# Substitutions in a nanobody against a Streptococcus equinus NAD(P)-binding domain-containing protein

The target is an NAD(P)-binding domain-containing protein from Streptococcus equinus.

Target sequence: MANISIFGKGNMAQALKARYEEAGNTVTLIGHEADALLGEIVILAVPYPAVDDILSKYASALNGKIVVDITNPLDFNTLCQL

Starting nanobody, numbered sequentially along the chain: QVQLQESGGGLVQAGGSLRLSCAASGRTSSTRLMAWFRQTPGKEREFVAAIRRSDGRTLYADSVKGRLTISRGNAKNTVSLQMNVLKPDDTAVYYCAAIELRNYRLNNYWGQGTQVTVSS

Structure prediction before any mutation:
Amino acid sequence: MANISIFGKGNMAQALKARYEEAGNTVTLIGHEADALLGEIVILAVPYPAVDDILSKYASALNGKIVVDITNPLDFNTLCQL
Amino acid sequence: QVQLQESGGGLVQAGGSLRLSCAASGRTSSTRLMAWFRQTPGKEREFVAAIRRSDGRTLYADSVKGRLTISRGNAKNTVSLQMNVLKPDDTAVYYCAAIELRNYRLNNYWGQGTQVTVSS
Repeated sequence: MANISIFGKGNMAQALKARYEEAGNTVTLIGHEADALLGEIVILAVPYPAVDDILSKYASALNGKIVVDITNPLDFNTLCQL
Repeated sequence: QVQLQESGGGLVQAGGSLRLSCAASGRTSSTRLMAWFRQTPGKEREFVAAIRRSDGRTLYADSVKGRLTISRGNAKNTVSLQMNVLKPDDTAVYYCAAIELRNYRLNNYWGQGTQVTVSS
């Protein structure tokens, strides 16, 4: 059971939220909130060009977190093992 | 481990310019982004600008677009922040950051900060 934050609100983010909640995790979708409270696992369900925007803008809040970029198939498979 | 050293801060009048520099040393191979943040007392550090190590792509906070420019420095593993048309609201401690994503964990390394003060 983990606290998972997902950046993105599109179809993939919604599907991931449903899947990880079904597995017993607490999942929060993050929009453009500058002061979002992040879980220990952060999933980037955003278009590839937006990934570095998020890493830069949220760097302080992301420090020490597990960060998974779902545009990378290896990251997605790793996340599925939660 | 990445060590970062900022320089170039100081006092400047509104409308003036400053150029900040940051030198990175240590294990820099896993650094994905170099960035500038700034902080005023009582507030969280605010993102200013970043540059991607792999290809030099830049990104900026909306509040600084057109006035501040991040670039690679002349020396290896350096970045610069050219600050033009400075406003009193730009007064802050400016921090250089190295953003490392390694083994699915994000780690930030920070410099000591350099004070920029913009007087009216």

All structures and outcomes here are computed predictions, untested by experiment.

## Arg105Ser + Asn108Phe

Arg105Ser + Asn108Phe, both in CDR3, gives a much lower predicted affinity than the starting nanobody, which remains the working design. Arg105 hydrogen-bonds to the backbone of target Gly64, while Asn108 bonds to and rests against target Ala59 and Asn63. The candidate cannot be placed reliably. Serine may be too short, and phenylalanine has no side-chain hydrogen bond to offer, so either could be responsible.

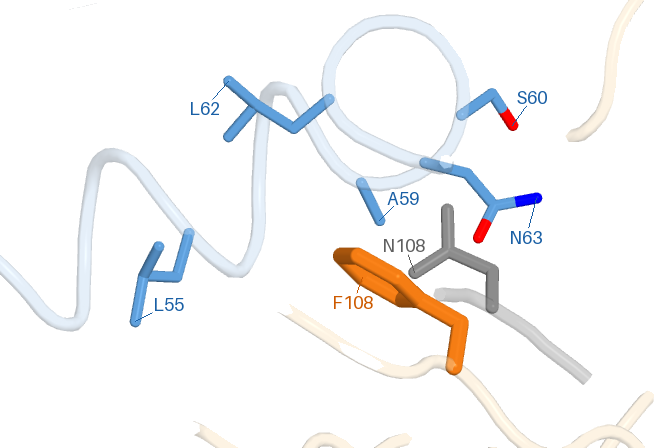
Asn108Phe near target Ala59, Ser60 and Asn63, with the old side chain gray, the new one orange and target residues blue. Dashes in these pictures mark polar contacts in a single prediction; the description keeps to bonds found in a majority of the models.

## Leu33Asn + Ile99Gly

Predicted affinity is far lower with Leu33Asn + Ile99Gly. In the working design, Leu33 of CDR1 lies against Asp52 and Leu55 on a target helix, and Ile99 of CDR3 meets target Ala59. No dependable complex emerges, plausibly because two hydrophobic supports go at once.

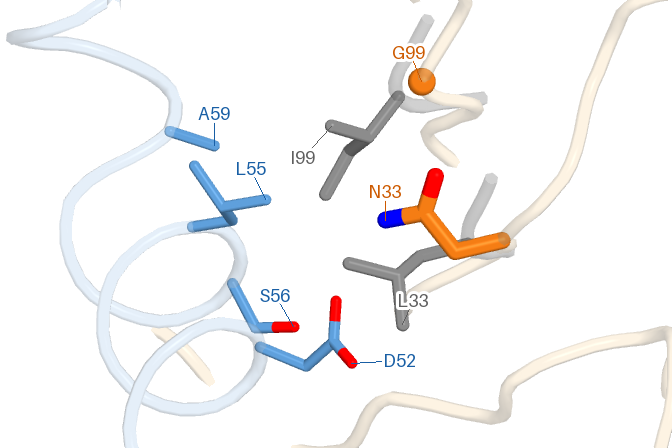
Leu33Asn + Ile99Gly laid onto the earlier design's pose, with target Asp52, Leu55, Ser56 and Ala59.

## Arg52His + Ile99Leu

The candidate carrying Arg52His + Ile99Leu also has much lower predicted affinity. The binder's Arg52, in CDR2, forms a salt bridge with the target's Asp52, which a shorter, mostly neutral histidine is unlikely to reproduce. Leucine also changes the shape presented to target Ala59. With the binding mode uncertain, the effects cannot be separated.

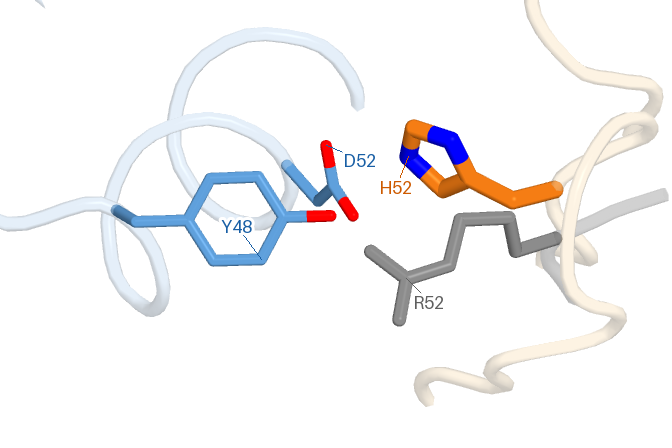
Arg52His beside target Tyr48 and Asp52.

## Arg32Tyr + Tyr104Asn

Arg32Tyr + Tyr104Asn sharply lowers predicted affinity. Arg32 in CDR1 supplies another salt bridge to target Asp52 and leans on target Leu55. Tyr104 in CDR3 pairs its backbone with target Val67 and hydrogen-bonds to target Asp75. The candidate has no trustworthy placement, though losing both a positive charge and the long reach of Tyr104 could explain the drop.

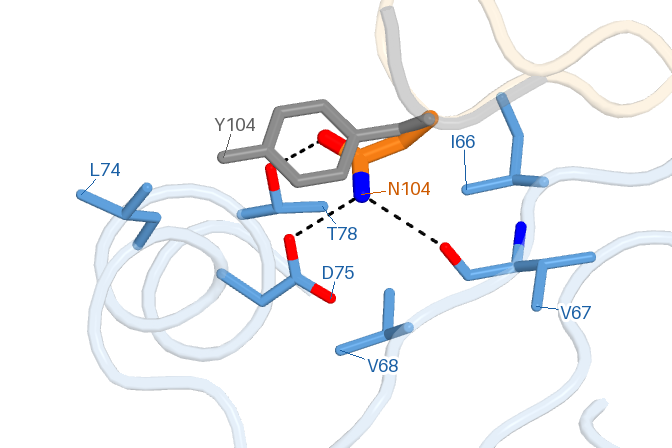
Tyr104Asn among target Ile66, Val67, Asp75 and Thr78.

## Leu33Arg + Leu106Gln

With Leu33Arg + Leu106Gln, predicted affinity is lower. Leu106 in CDR3 nestles among target Leu55, Leu62 and Val67, its backbone bonded to target Gly64 and Lys65. Binder Leu33 touches the same Leu55. The new contacts are uncertain, but polar side chains probably suit this hydrophobic patch poorly.

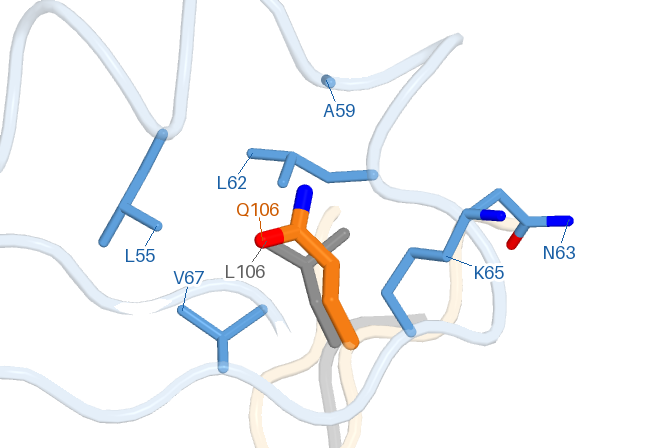
Leu106Gln with target Leu55, Leu62, Lys65 and Val67.

## Leu59Val + Leu101Phe

Leu59Val + Leu101Phe comes out lower in predicted affinity. The binder's Leu59, in CDR2, spans target Asp52 and Asp53, whereas the shorter valine reaches only Asp53. In CDR3, Phe101 settles against target Val67, which leucine only grazes. Either that gain fails to offset the lost contact, or the ring carries a cost of its own.

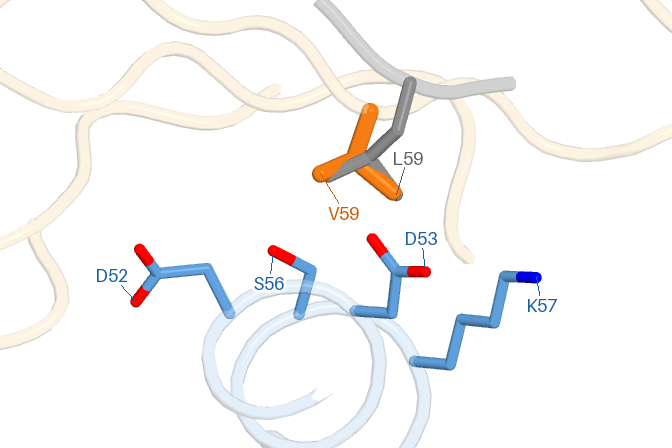
Leu59Val opposite target Asp52, Asp53, Ser56 and Lys57.

## Leu59Ile + Asn107Asp

Leu59Ile + Asn107Asp has higher predicted affinity and becomes the working design. Isoleucine keeps contact with both target Asp52 and Asp53, and nearby binder Arg57 gains a salt bridge to Asp53. Position 107 in CDR3 stays peripheral, brushing target Asn63 and now Gly64. The new salt bridge is a plausible source of the gain, although neither substitution is tested alone.

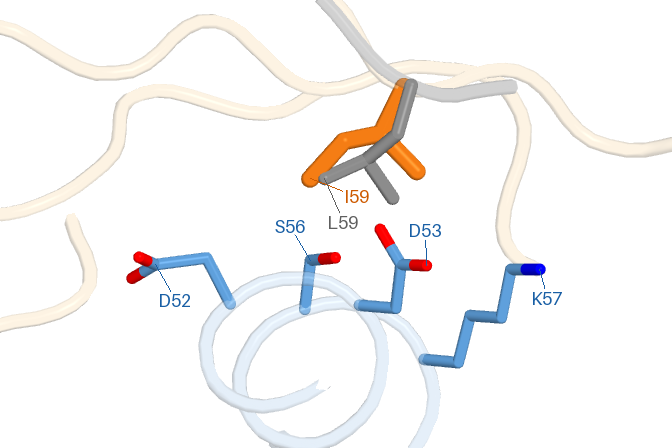
Leu59Ile alongside target Asp52, Asp53, Ser56 and Lys57.

## Leu33Trp + Tyr104Glu

Against the new working design, Leu33Trp + Tyr104Glu has far lower predicted affinity. Tyr104 at this stage holds only its backbone bond to target Val67, and Leu33 still sits on target Asp52 and Leu55. The candidate finds no convincing orientation. Tryptophan may crowd the helix, and glutamate may be repelled by target Asp75.

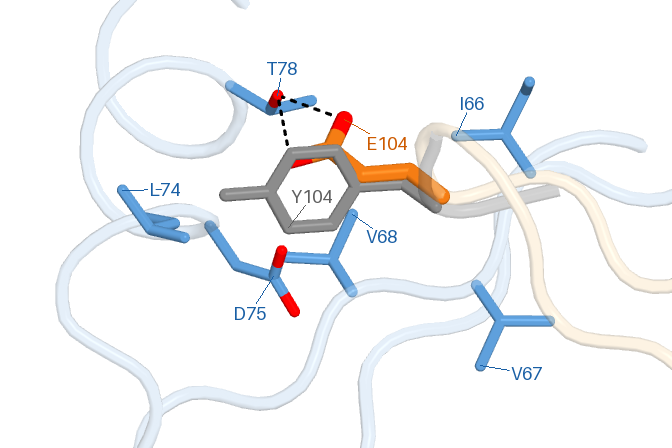
Tyr104Glu near target Val67, Asp75 and Thr78.

## Leu33Ala + Asp107Tyr

Predicted affinity falls steeply with Leu33Ala + Asp107Tyr. Alanine gives up target Asp52 and Leu55 and scarcely reaches Ser56, while Tyr107 only skims target Asn63. Elsewhere, binder Ile59 loses target Asp52 and binder Leu106 loses target Val67. New packing by binder Arg52, Arg105 and Trp110 does not compensate. The pattern suggests that a small residue at 33 lets the interface shift, though tyrosine may contribute.

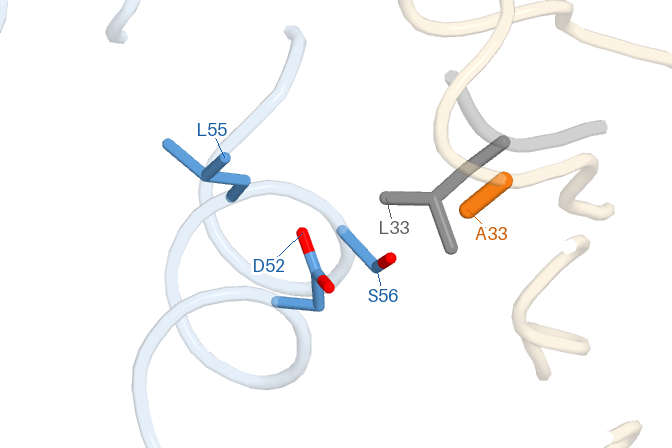
Leu33Ala facing target Asp52, Leu55 and Ser56.

## Tyr104Ile + Asp107Asn

Tyr104Ile + Asp107Asn raises predicted affinity, and both substitutions are carried forward. Ile104 retains the backbone bond to target Val67 and adds packing against target Ile66, Asp75, Thr78, Leu79 and Leu82. Framework Phe37 also regains contact with target Ala59. Position 107 returns to its original asparagine with the same glancing contacts, so the likelier cause is a branched aliphatic side chain fitting a largely hydrophobic pocket.

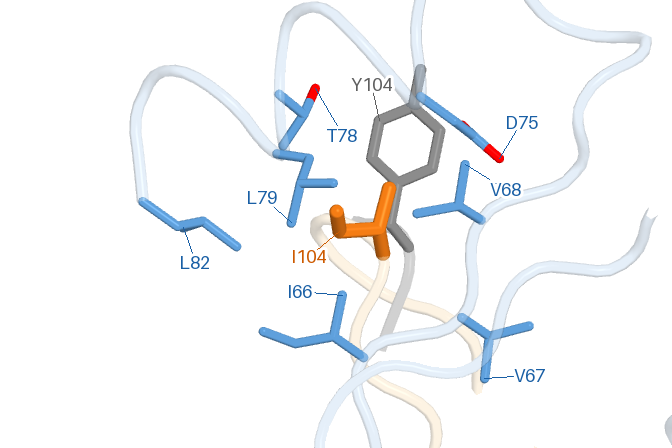
Tyr104Ile among target Ile66, Asp75, Thr78, Leu79 and Leu82.

## Ile59Thr + Leu106His

Ile59Thr + Leu106His leaves predicted affinity much lower. Threonine shortens the side chain covering target Asp52 and Asp53, and histidine puts a polar ring where leucine meets target Leu55, Leu62 and Val67. The resulting complex is too uncertain to read. As with glutamine earlier, position 106 appears to need a hydrophobic residue, although both candidates carry a second substitution.

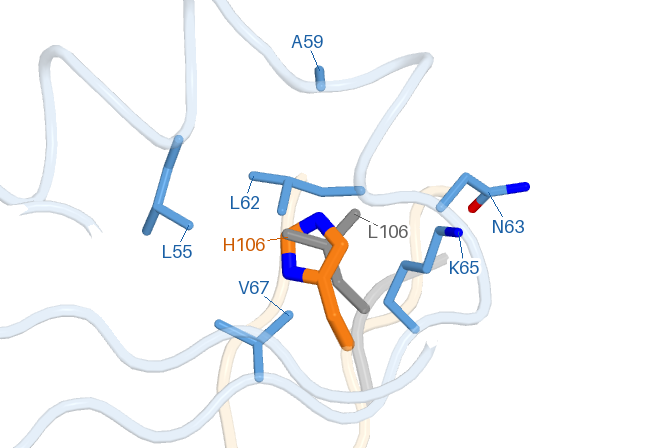
Leu106His beside target Leu55, Leu62 and Val67.

## Ile104Arg + Asn108Phe

For Ile104Arg + Asn108Phe, predicted affinity is again far lower, and no reliable arrangement is found. Arginine would bring a charge into the pocket that Ile104 fills beside target Ile66, Leu79 and Leu82. Phenylalanine would forfeit the hydrogen bond from Asn108 to the backbone of target Ala59. Both may matter.

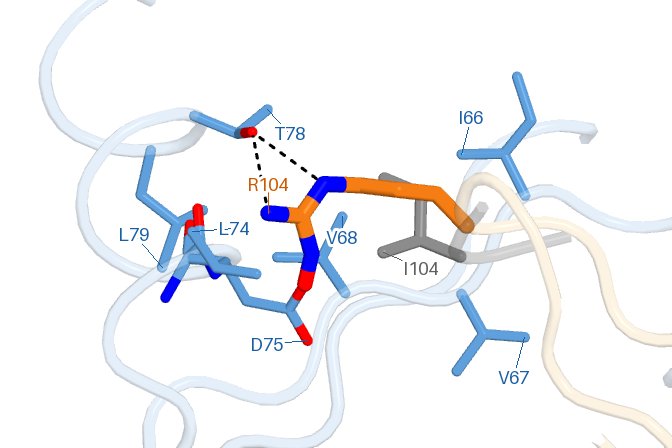
Ile104Arg with target Ile66, Asp75, Thr78 and Leu79.

## Asp55Gly + Asn108Ser

Predicted affinity is higher with Asp55Gly + Asn108Ser, making this the working design. Ser108 keeps the hydrogen bonds to target Ala59 and Asn63, giving up only the packing against Asn63. Framework Trp110 now rests on target Ala59 and Ser60, and binder Arg52 adds packing against target Asp52.

The smaller serine may let the framework approach more closely. Binder position 55, in CDR2, has no stable target contact before or after, but glycine could relax the loop or help by removing a negative charge near an acidic helix.

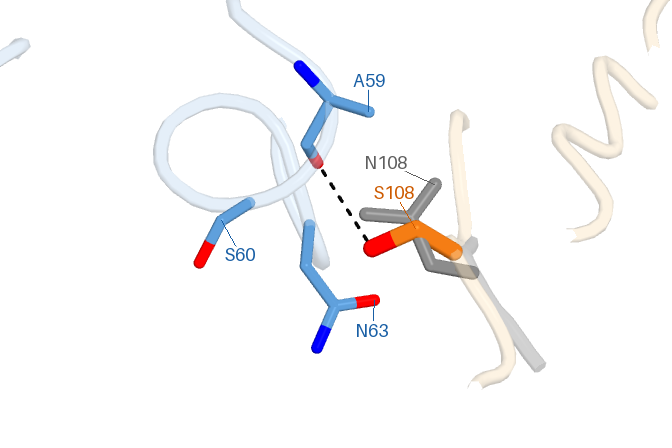
Asn108Ser next to target Ala59, Ser60 and Asn63.

## Asn103Ser + Asn107Asp

Asn103Ser + Asn107Asp leaves predicted affinity essentially unchanged and is not adopted. Before and after, CDR3 position 103 only brushes target Thr78, and position 107 does the same with target Asn63 and Gly64. This suggests that the earlier exchanges at 107 contribute little to the gains they accompany.

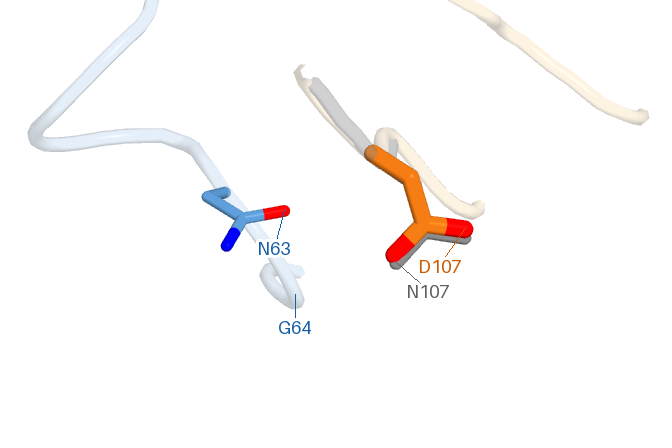
Asn107Asp by target Asn63 and Gly64.

## Leu33Phe + Ser108Arg

With Leu33Phe + Ser108Arg, predicted affinity stays about level, so the working design stands. Phe33 keeps target Asp52 and Leu55 and adds Ser56. Binder Arg57 gains a salt bridge to target Asp52, and binder Ile99 reaches target Ser56. Arg108 lies against target Asn63 but loses the hydrogen bond to Ala59, while binder Phe37 and Trp110 lose their packing at that end of the helix. Gains and losses seem to cancel.

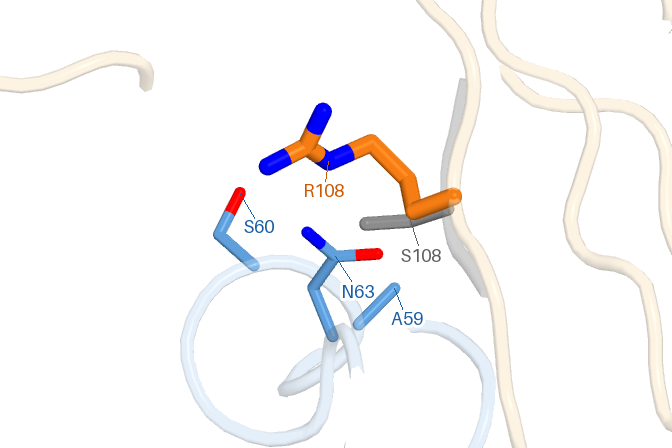
Ser108Arg near target Ala59, Ser60 and Asn63.

## Arg32Lys + Ser108Arg

Arg32Lys + Ser108Arg gives lower predicted affinity. Lys32 still touches target Leu55 but, despite its charge, makes no salt bridge to target Asp52. Arg108 again lacks the hydrogen bond to target Ala59, and the same Phe37 and Trp110 contacts disappear. That repetition points to Arg108 as disturbing the framework contacts, this time with nothing gained in CDR1 to offset it.

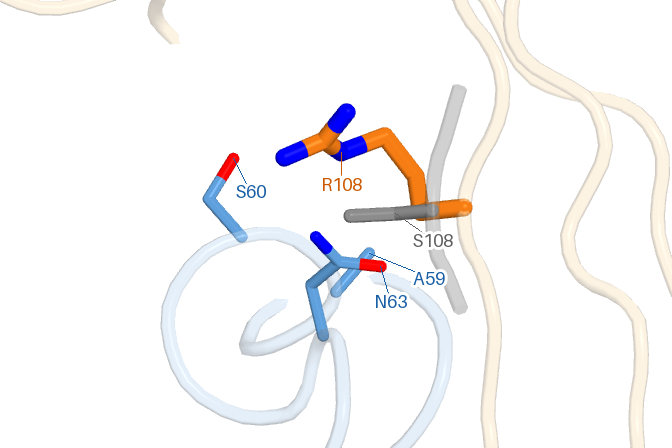
Ser108Arg with target Ala59, Ser60 and Asn63.

## Leu33Met + Asn107Arg

Predicted affinity hardly moves with Leu33Met + Asn107Arg, and neither substitution is kept. Methionine holds target Asp52 and trades target Leu55 for Ser56, apparently a fair exchange for a hydrophobic side chain of similar size. Arg107 remains at the fringe near target Asn63 and Gly64, where either charge seems tolerated.

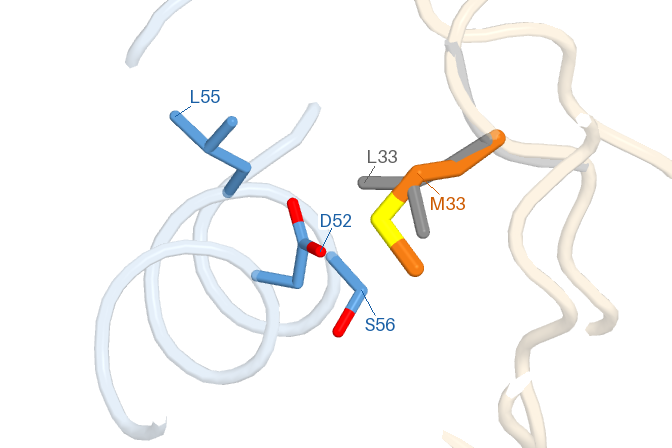
Leu33Met opposite target Asp52, Leu55 and Ser56.

## Arg32His + Ile104His

The Arg32His + Ile104His candidate has lower predicted affinity. His32 replaces the salt bridge to target Asp52 with a hydrogen bond and loses target Leu55, and binder Arg52 loses its packing against Asp52. His104 keeps the backbone bond to target Val67 and hydrogen-bonds to target Asp75 and Thr78, but no longer lies against Ile66, Leu79 or Leu82. The added hydrogen bonds seem a poor return for the lost charge pairing and hydrophobic burial.

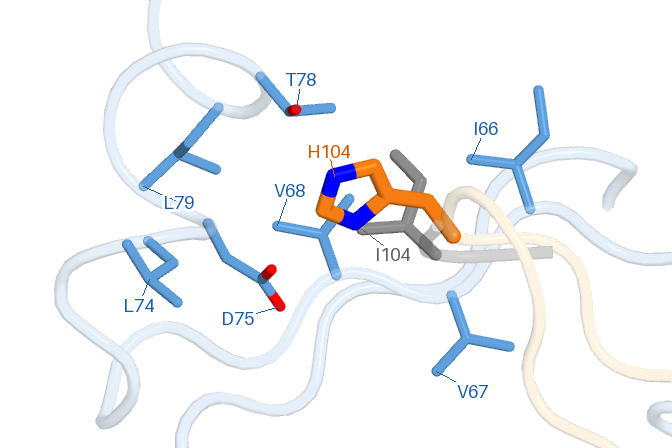
Ile104His among target Ile66, Val67, Asp75 and Thr78.

## Asp55Gly + Leu59Ile + Tyr104Ile + Asn108Ser

The best design overall carries Asp55Gly + Leu59Ile + Tyr104Ile + Asn108Ser. Its predicted affinity is much higher than that of the starting nanobody, and its interface is modelled with confidence.

Final sequence: QVQLQESGGGLVQAGGSLRLSCAASGRTSSTRLMAWFRQTPGKEREFVAAIRRSGGRTIYADSVKGRLTISRGNAKNTVSLQMNVLKPDDTAVYYCAAIELRNIRLNSYWGQGTQVTVSS

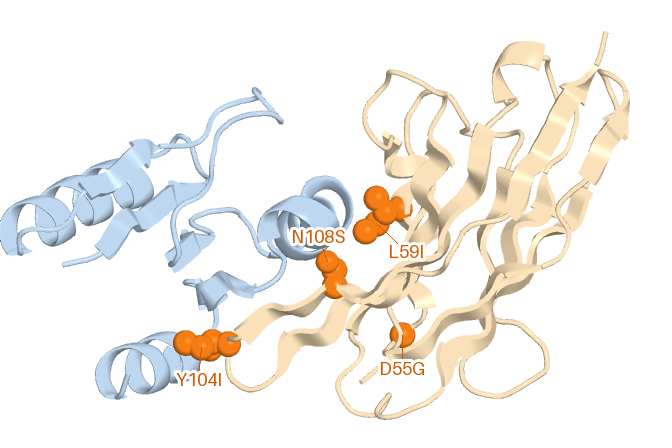
The whole final complex, with the target pale blue, the binder pale orange and side chains that differ from the start as orange spheres.

Because the substitutions come in pairs, preferences at single positions are inferences. Along the target's acidic helix, the predictions favor binder arginines at 32 and 52 for target Asp52, and at 57 for target Asp53. Beside them they favor isoleucine at binder 59 and a moderately large hydrophobic residue at 33, where leucine, methionine and phenylalanine all appear workable.

In CDR3, they favor backbone pairing with target Gly64, Lys65 and Val67, anchored by aliphatic side chains: Ile104 against target Ile66, Leu79 and Leu82, and Leu106 against target Leu62 and Val67. A small hydrogen-bonding residue at 108 suits target Ala59, around which binder Phe37, Ile99 and Trp110 also gather. Binder positions 103 and 107 look more permissive.

The predictions disfavor replacing binder Arg32 or Arg52, shortening residue 59, placing polar or charged side chains at 104 or 106, adding bulk at 108, and making residue 33 tiny, polar or as large as tryptophan.